The target is a host attachment protein from Myxococcia, or possibly one domain of it.

Target sequence: MAKTWILVAHDAGARFFENDGPGKGIELTEEIDHPEGRERDRDFDADRPGRSFRKNSADPRRAAMSRSQTPHERAVSDFARTLAQKLQHGRMENRYDRLVLVAPPRFLGLLRSALDAPTAQLVVGSLDKDLAASKEADLVERLGEVIAV

The site combines the target's N-terminus, a glycine- and proline-rich loop, an arginine on a strand, and a largely hydrophobic C-terminal stretch. A 78-residue minibinder meets it mainly through helices 3 and 4.

Starting binder sequence: SMSIEEFLKYLKEFNPDFEKVPPTIREQVEELFEMLKSGEVDKEQFLKILMKILKVFGVYSKDLKKKVEEDLKNGKIN

Predicted starting complex, target first:
Amino acid sequence: MAKTWILVAHDAGARFFENDGPGKGIELTEEIDHPEGRERDRDFDADRPGRSFRKNSADPRRAAMSRSQTPHERAVSDFARTLAQKLQHGRMENRYDRLVLVAPPRFLGLLRSALDAPTAQLVVGSLDKDLAASKEADLVERLGEVIAV
Amino acid sequence: SMSIEEFLKYLKEFNPDFEKVPPTIREQVEELFEMLKSGEVDKEQFLKILMKILKVFGVYSKDLKKKVEEDLKNGKIN
Repeated sequence: MAKTWILVAHDAGARFFENDGPGKGIELTEEIDHPEGRERDRDFDADRPGRSFRKNSADPRRAAMSRSQTPHERAVSDFARTLAQKLQHGRMENRYDRLVLVAPPRFLGLLRSALDAPTAQLVVGSLDKDLAASKEADLVERLGEVIAV
Repeated sequence: SMSIEEFLKYLKEFNPDFEKVPPTIREQVEELFEMLKSGEVDKEQFLKILMKILKVFGVYSKDLKKKVEEDLKNGKIN
């Protein structure tokens, strides 16, 4: 019977679920907290001041550099990469056959960008919604829009 | 007894739009049929889950539900 992993994620955390077939529901397998995702860039500056900006902002190359990532954006992007690595590891160990991603649109984009091609090919559905606080019963109902669980 | 291929044909002949469901969903219908054949689900559970899948993907009808229900009871689907 095909096994599906479901990742419900946002900037500040993630939950991994397994489904073992249609109508079998979901089982929480891992929950990860990411408190840096709740912090503002001002809070990051208090601990690690950002010096990504050079002086002359009229320089197009420096303007492009100054529009790169803030500390918060880097923390969130790094979190997405960590989650993608966990998905890739699970694929390489044959722990699942199908993948469903549930995340707000920006974080979903970060996840998709971080996945290697073989893992991305296992994504059979996605919901571009923040369901991080949703109870499992509500998740099962929403997941039914993209996969039978 | 009905094979997986015969069951998929059964659904397709009733509603040709079944060919248009995402491939993953067609695979899950196959998995559900295997669960029926193995005894993992009974006929009532099979019917309920199948109709839920078909409703979400726009290939449900009351006539199909009734026909599948009858064919489960009379052994044509087993």

All structures and outcomes here are computed predictions, and none has been measured. Each design makes substitutions in the current lead, the best binder so far, and these are carried forward only if it takes the lead.

## Design 1: positions 25 and 27

Once isoleucine 25 to valine and glutamate 27 to methionine enter helix 3, predicted binding becomes much weaker. Met27 still lies against target Arg98 but cannot form glutamate's salt bridge, and Val25 loses a faint contact with target Val146 and Ile147. The missing charge is a plausible cause, though the two effects cannot be separated.

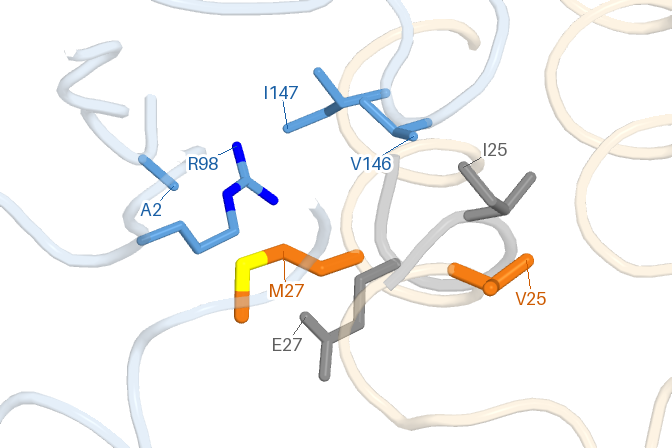
Glutamate 27 to methionine and isoleucine 25 to valine near target Arg98 and Ile147, with old side chains gray, new ones orange and target residues blue. In every panel, a dashed line is a polar contact in that particular model; a bond that most other predictions lack is treated as absent in the text.

## Design 2: positions 47 and 56

Leucine 47 to isoleucine with valine 56 to tyrosine, both in helix 4, is predicted to enhance affinity. Position 47 has no lasting target contact either way. Val56 rested against target Glu145, whereas Tyr56 meets Gly144 and hydrogen-bonds to the side chain and backbone of Glu141, which may explain the gain. This design becomes the current lead.

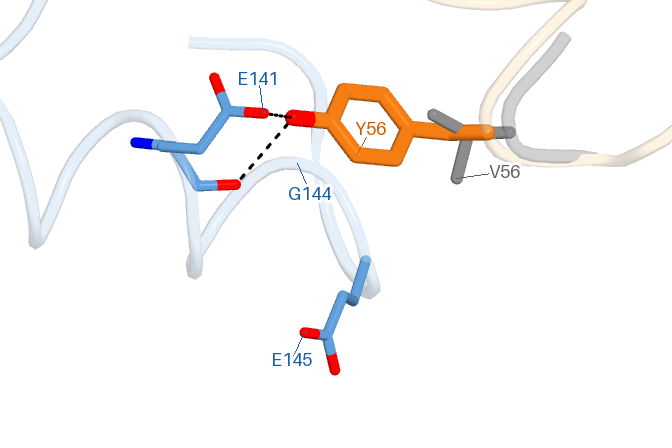
Valine 56 to tyrosine beside target Glu141, Gly144 and Glu145.

## Design 3: position 35

Methionine 35 to glutamine brings a large predicted loss in complex formation. This helix 3 residue keeps target Met1 but loses Pro22, and binder Ile25 parts from target Ile147. In this setting, the polar amide seems to cover the proline less well than methionine does.

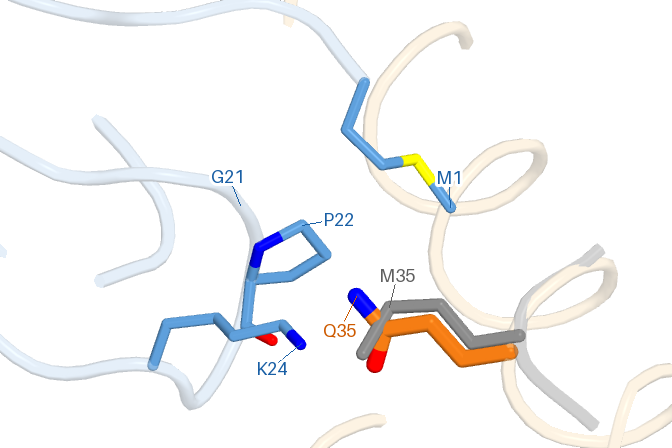
Methionine 35 to glutamine beside target Met1 and Pro22.

## Design 4: positions 10, 24 and 56

With tyrosine 10 to glutamate, threonine 24 to asparagine and tyrosine 56 to valine, modelled binding becomes weaker. Position 10, in helix 1, makes no stable target contact. Asn24, in helix 3, retains target Val124 but loses Arg98, while Val56 gives up the hydrogen bonds to target Glu141. Either loss could contribute.

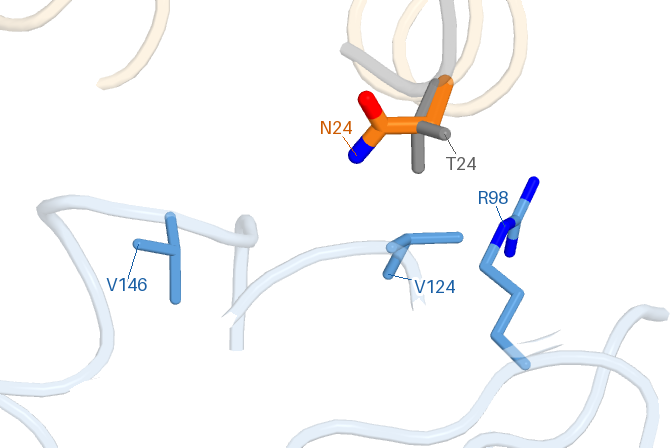
Threonine 24 to asparagine near target Arg98 and Val124.

## Design 5: positions 49 and 57

Isoleucine 49 to leucine with phenylalanine 57 to leucine is predicted to reduce affinity sharply. In the current lead, Ile49 sits against target Pro22 and Gly23, and Phe57 grazes target Gly144 and Glu145. The variant cannot be placed reliably, so contacts cannot show which helix 4 substitution matters.

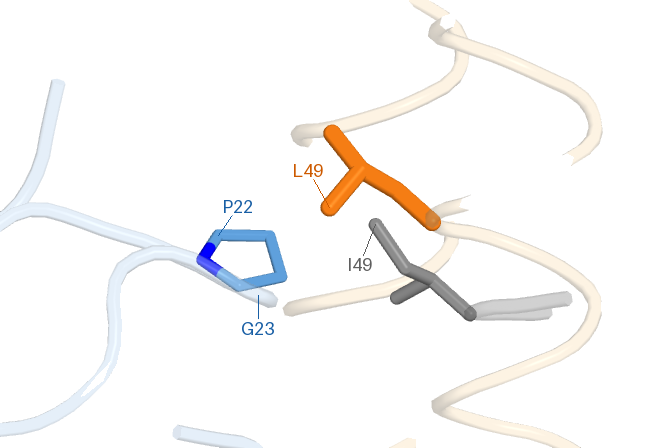
Isoleucine 49 to leucine with target Pro22 and Gly23.

## Design 6: positions 53 and 56

For isoleucine 53 to glutamine with tyrosine 56 to histidine, the computed consequence is a loss of binding. Gln53, in helix 4, still meets target Ala148, but offers a polar group to a nonpolar partner. His56 lies against target Gly144 and Glu145 without tyrosine's hydrogen bonds to Glu141.

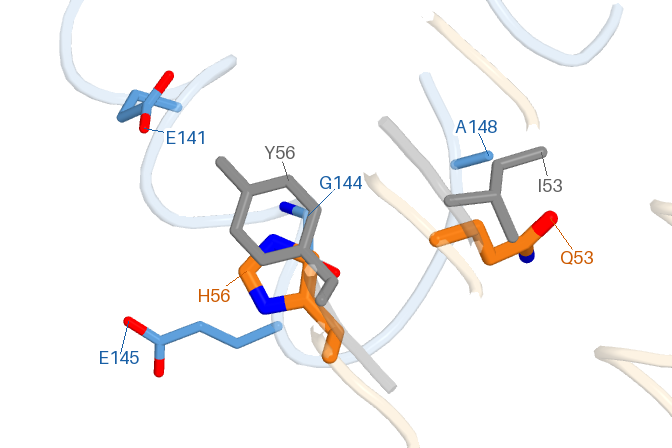
Tyrosine 56 to histidine and isoleucine 53 to glutamine near target Glu141 and Ala148.

## Design 7: position 40

Once glutamate 40 to valine is introduced, the binder is expected to hold far more weakly. This loop glutamate formed a salt bridge with target Lys24, which the short, uncharged valine only brushes. As the substitution stands alone, it suggests that the charge pair matters.

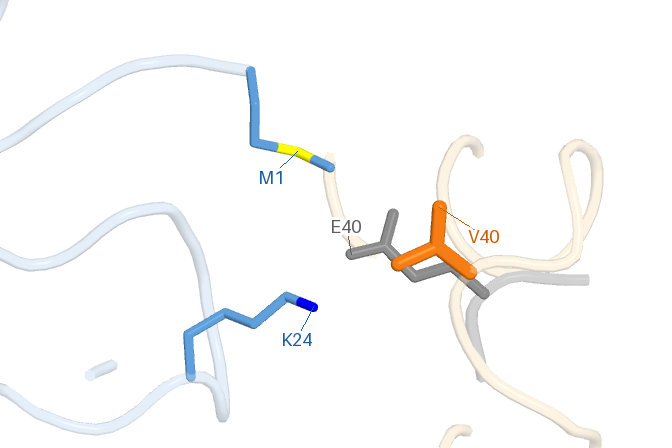
Glutamate 40 to valine near target Met1 and Lys24.

## Design 8: positions 35 and 57

Compared with the current lead, methionine 35 to tyrosine with phenylalanine 57 to asparagine is predicted to reduce affinity greatly. Tyr35 keeps target Met1 and Pro22, adds Gly21 and Lys24, and hydrogen-bonds to the Asp20 backbone. Asn57 loses a marginal contact, and binder Ile25 leaves target Ile147. These contacts do not readily explain so large a drop.

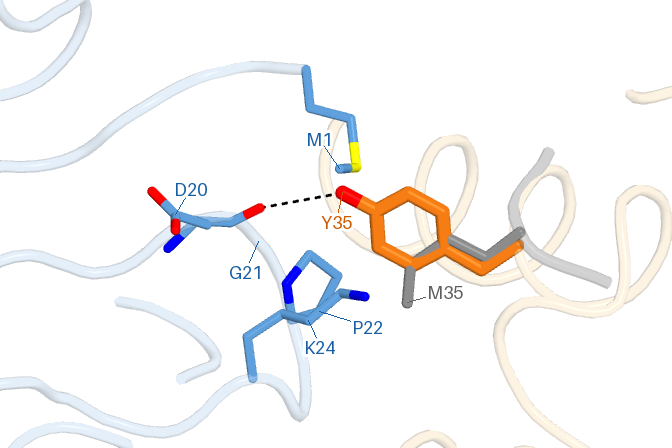
Methionine 35 to tyrosine among target Met1, Asp20, Pro22 and Lys24.

## Design 9: positions 24, 35 and 56

Threonine 24 to leucine, methionine 35 to glutamine and tyrosine 56 to valine together give a predicted gain in complex formation. Leu24 adds target Ile147 to its contacts with Arg98 and Val124, and Gln35 hydrogen-bonds to the target's Pro22 backbone. Val56 trades the bonds to target Glu141 for packing along Gly144, Val146, Ile147 and Ala148. Binder Lys52 and Ile53 also gain contacts.

All three substitutions pass into the current lead. Two appeared earlier in poorer designs, so their effect may depend on their neighbours, or leucine's hydrophobic reach may outweigh their cost.

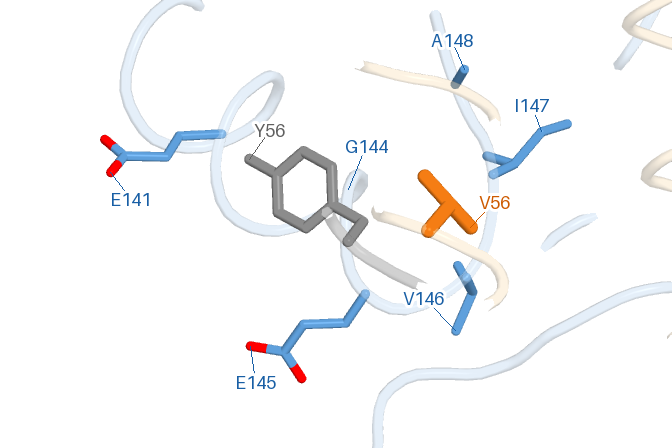
Tyrosine 56 to valine beside target Glu141 and Gly144 through Ala148.

## Design 10: position 57

Once phenylalanine 57 to glycine is introduced, predicted binding becomes tighter. The ring only skimmed target Val146, and glycine has no persistent contact. Binder Glu31 gains target Met1, while binder Val56 loses target Ala148. Removing bulk may let the helices settle differently, though the contacts give no clear explanation. Gly57 joins the current lead.

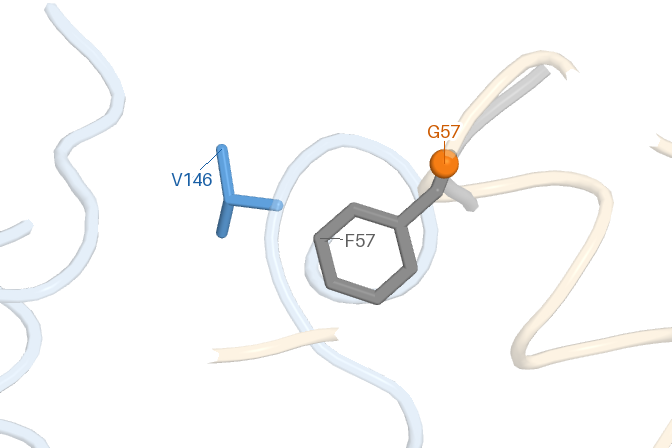
Phenylalanine 57 to glycine near target Val146.

## Design 11: position 28

Glutamine 28 to methionine, in helix 3, is predicted to reduce affinity. Methionine touches target Pro22 and Ile147 as well as Ala148, but cannot make glutamine's hydrogen bond to the Ala148 backbone. Binder Ile53 and Val56 also lose some packing. The polar link appears more valuable than broader nonpolar contact.

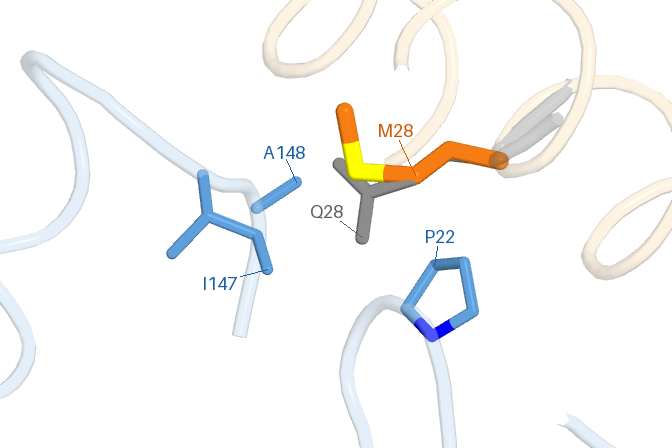
Glutamine 28 to methionine near target Pro22, Ile147 and Ala148.

## Design 12: position 31

Glutamate 31 to glutamine brings a computed loss of binding. This helix 3 residue stays on target Pro22 and exchanges Met1 packing for a hydrogen bond to the Ala2 backbone. Its salt bridge with target Arg98 becomes a hydrogen bond. Since the shapes are so similar, charge is the likely difference.

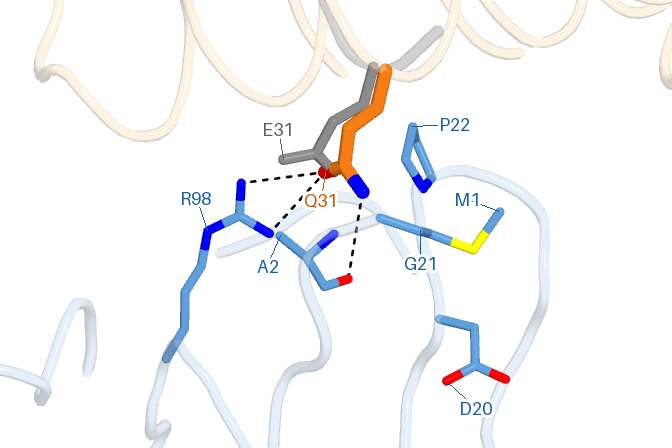
Glutamate 31 to glutamine among target Ala2, Pro22 and Arg98.

## Design 13: positions 45 and 53

With glutamine 45 to glutamate and isoleucine 53 to phenylalanine in helix 4, modelled binding becomes far weaker. Gln45 had no regular partner, while Ile53 fitted against target Pro22 and Ala148. A ring might crowd that space, but no dependable bound arrangement emerges to confirm this.

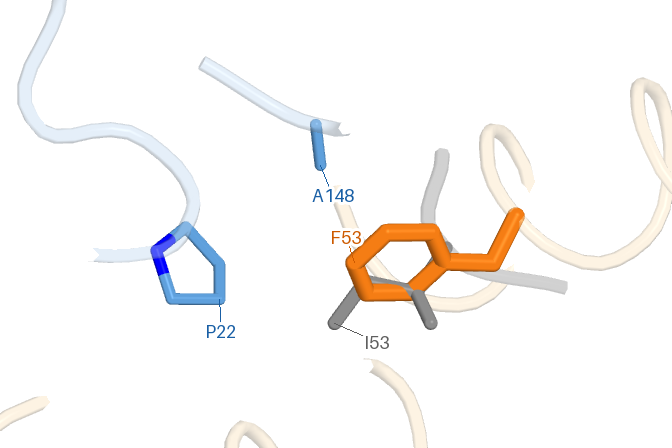
Isoleucine 53 to phenylalanine with target Pro22 and Ala148.

## Design 14: positions 24 and 40

Leucine 24 to tryptophan with glutamate 40 to valine is predicted to lower affinity. Trp24 keeps leucine's partners, but Val40 loses the salt bridge to target Lys24, and packing on target Met1 and Ala148 thins elsewhere. This agrees with design 7 and leaves tryptophan's own effect unresolved.

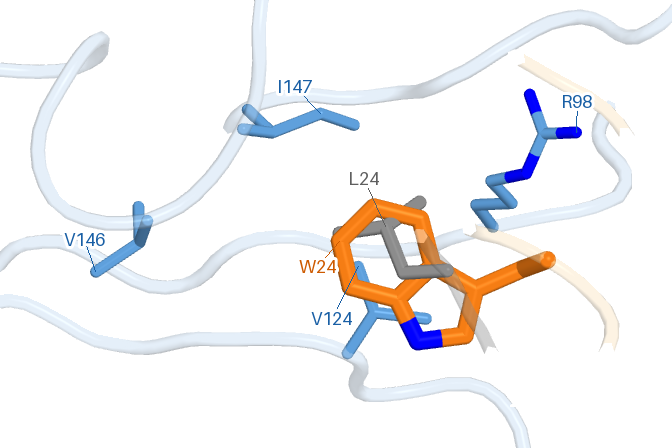
Leucine 24 to tryptophan near target Arg98, Val124 and Ile147.

## Design 15: positions 24, 27 and 31

For leucine 24 to aspartate, glutamate 27 to tryptophan and glutamate 31 to phenylalanine, the predicted consequence is a large loss of binding. The variant's placement is uncertain. It lacks both glutamates that paired with target Arg98 and puts a charge where leucine met hydrophobic residues, either of which could be costly.

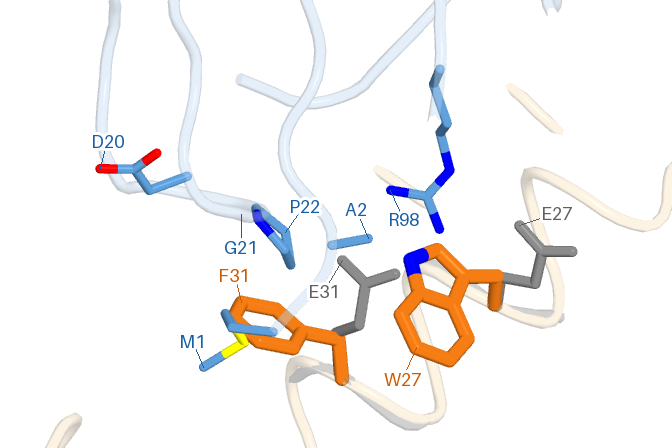
Glutamate 31 to phenylalanine and glutamate 27 to tryptophan, overlaid on the current lead's pose near target Pro22 and Arg98.

## Design 16: positions 27, 31 and 35

Once glutamate 27 to tryptophan, glutamate 31 to serine and glutamine 35 to tryptophan are introduced, expected binding becomes much weaker. No trustworthy complex is obtained. Both acidic partners of target Arg98 are again absent, as is the amide that bonded to the target's Pro22 backbone.

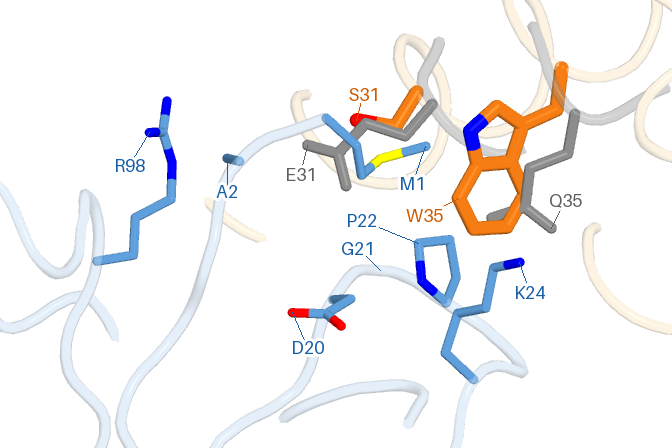
Glutamine 35 to tryptophan and glutamate 31 to serine with target Met1, Pro22 and Arg98.

## Design 17: positions 27 and 49

Glutamate 27 to leucine with isoleucine 49 to valine is predicted to reduce affinity severely. Val49 keeps target Pro22 and Gly23, although binder Glu31 and Gln35 lose their hold on that proline. Leu27 touches target Arg98 without a salt bridge. As in design 1, packing seems a poor replacement for charge.

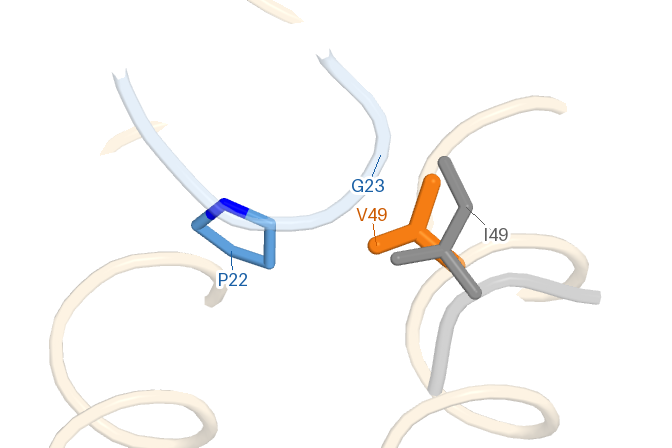
Isoleucine 49 to valine beside target Pro22 and Gly23.

## Design 18: positions 31, 52 and 56

Glutamate 31 to alanine, lysine 52 to methionine and valine 56 to histidine produce a large computed loss in complex formation. Ala31 keeps target Pro22 but loses Met1 and the Arg98 salt bridge. His56 shifts from target Val146 and Ile147 toward Glu145 and hydrogen-bonds to the Gly144 backbone. Closer contact between Met52, in helix 4, and target Ala148 apparently cannot compensate.

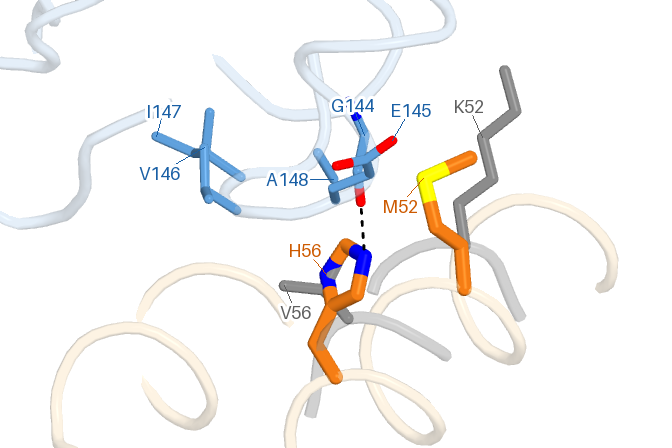
Valine 56 to histidine and lysine 52 to methionine along target Gly144 through Ala148.

## Design 19: positions 24, 31 and 40

With leucine 24 to lysine, glutamate 31 to leucine and glutamate 40 to aspartate, predicted binding becomes far weaker. The substitutions add a positive charge near target Arg98, remove one of its acidic partners, and shorten the side chain that reached target Lys24. Each could hurt, but the complex is too uncertain to tell.

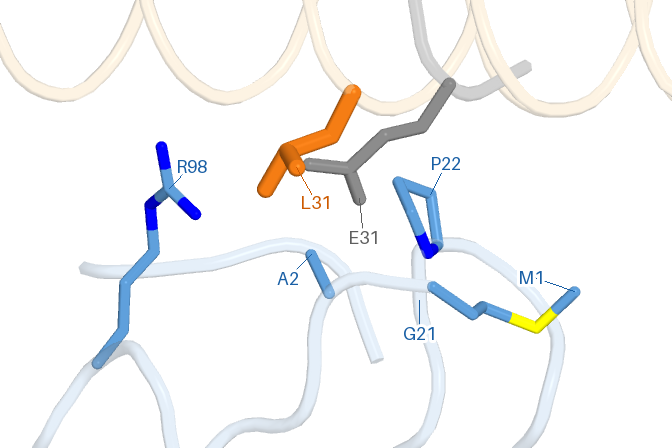
Glutamate 31 to leucine with target Met1, Pro22 and Arg98.

## What the predictions favor

The best overall is design 10, with a confidently modelled interface and a far better predicted outcome than the start. It carries Leu24, Gln35, Ile47 and Gly57 as substitutions.

Final binder sequence: SMSIEEFLKYLKEFNPDFEKVPPLIREQVEELFEQLKSGEVDKEQFIKILMKILKVGGVYSKDLKKKVEEDLKNGKIN

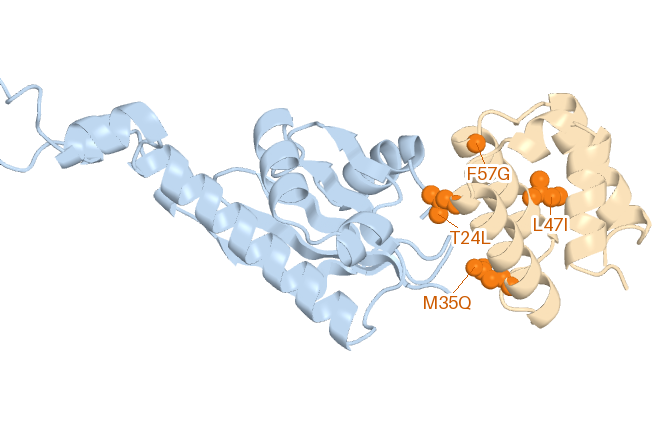
The final complex, with the target pale blue, the binder pale orange and side chains that differ from the start as orange spheres.

The predictions favor acidic side chains facing the target's basic ones: binder Glu27 and Glu31 at Arg98, and binder Glu40 at Lys24. They also favor an amide at binder position 28 to bond with the target's Ala148 backbone. Binder Gln35 does the same for target Pro22, but fares well only alongside other substitutions.

Around these polar links, the favored packing is aliphatic: binder Leu24 on target Val124 and Ile147, Ile49 and Ile53 around target Pro22, and Val56 along the target's C-terminal stretch, where tyrosine served in an earlier lead. Position 57 needs no side chain. The changes to avoid are neutralizing the three glutamates, trading the Gln28 hydrogen bond for extra packing and, more tentatively, putting polar or bulky residues at position 53.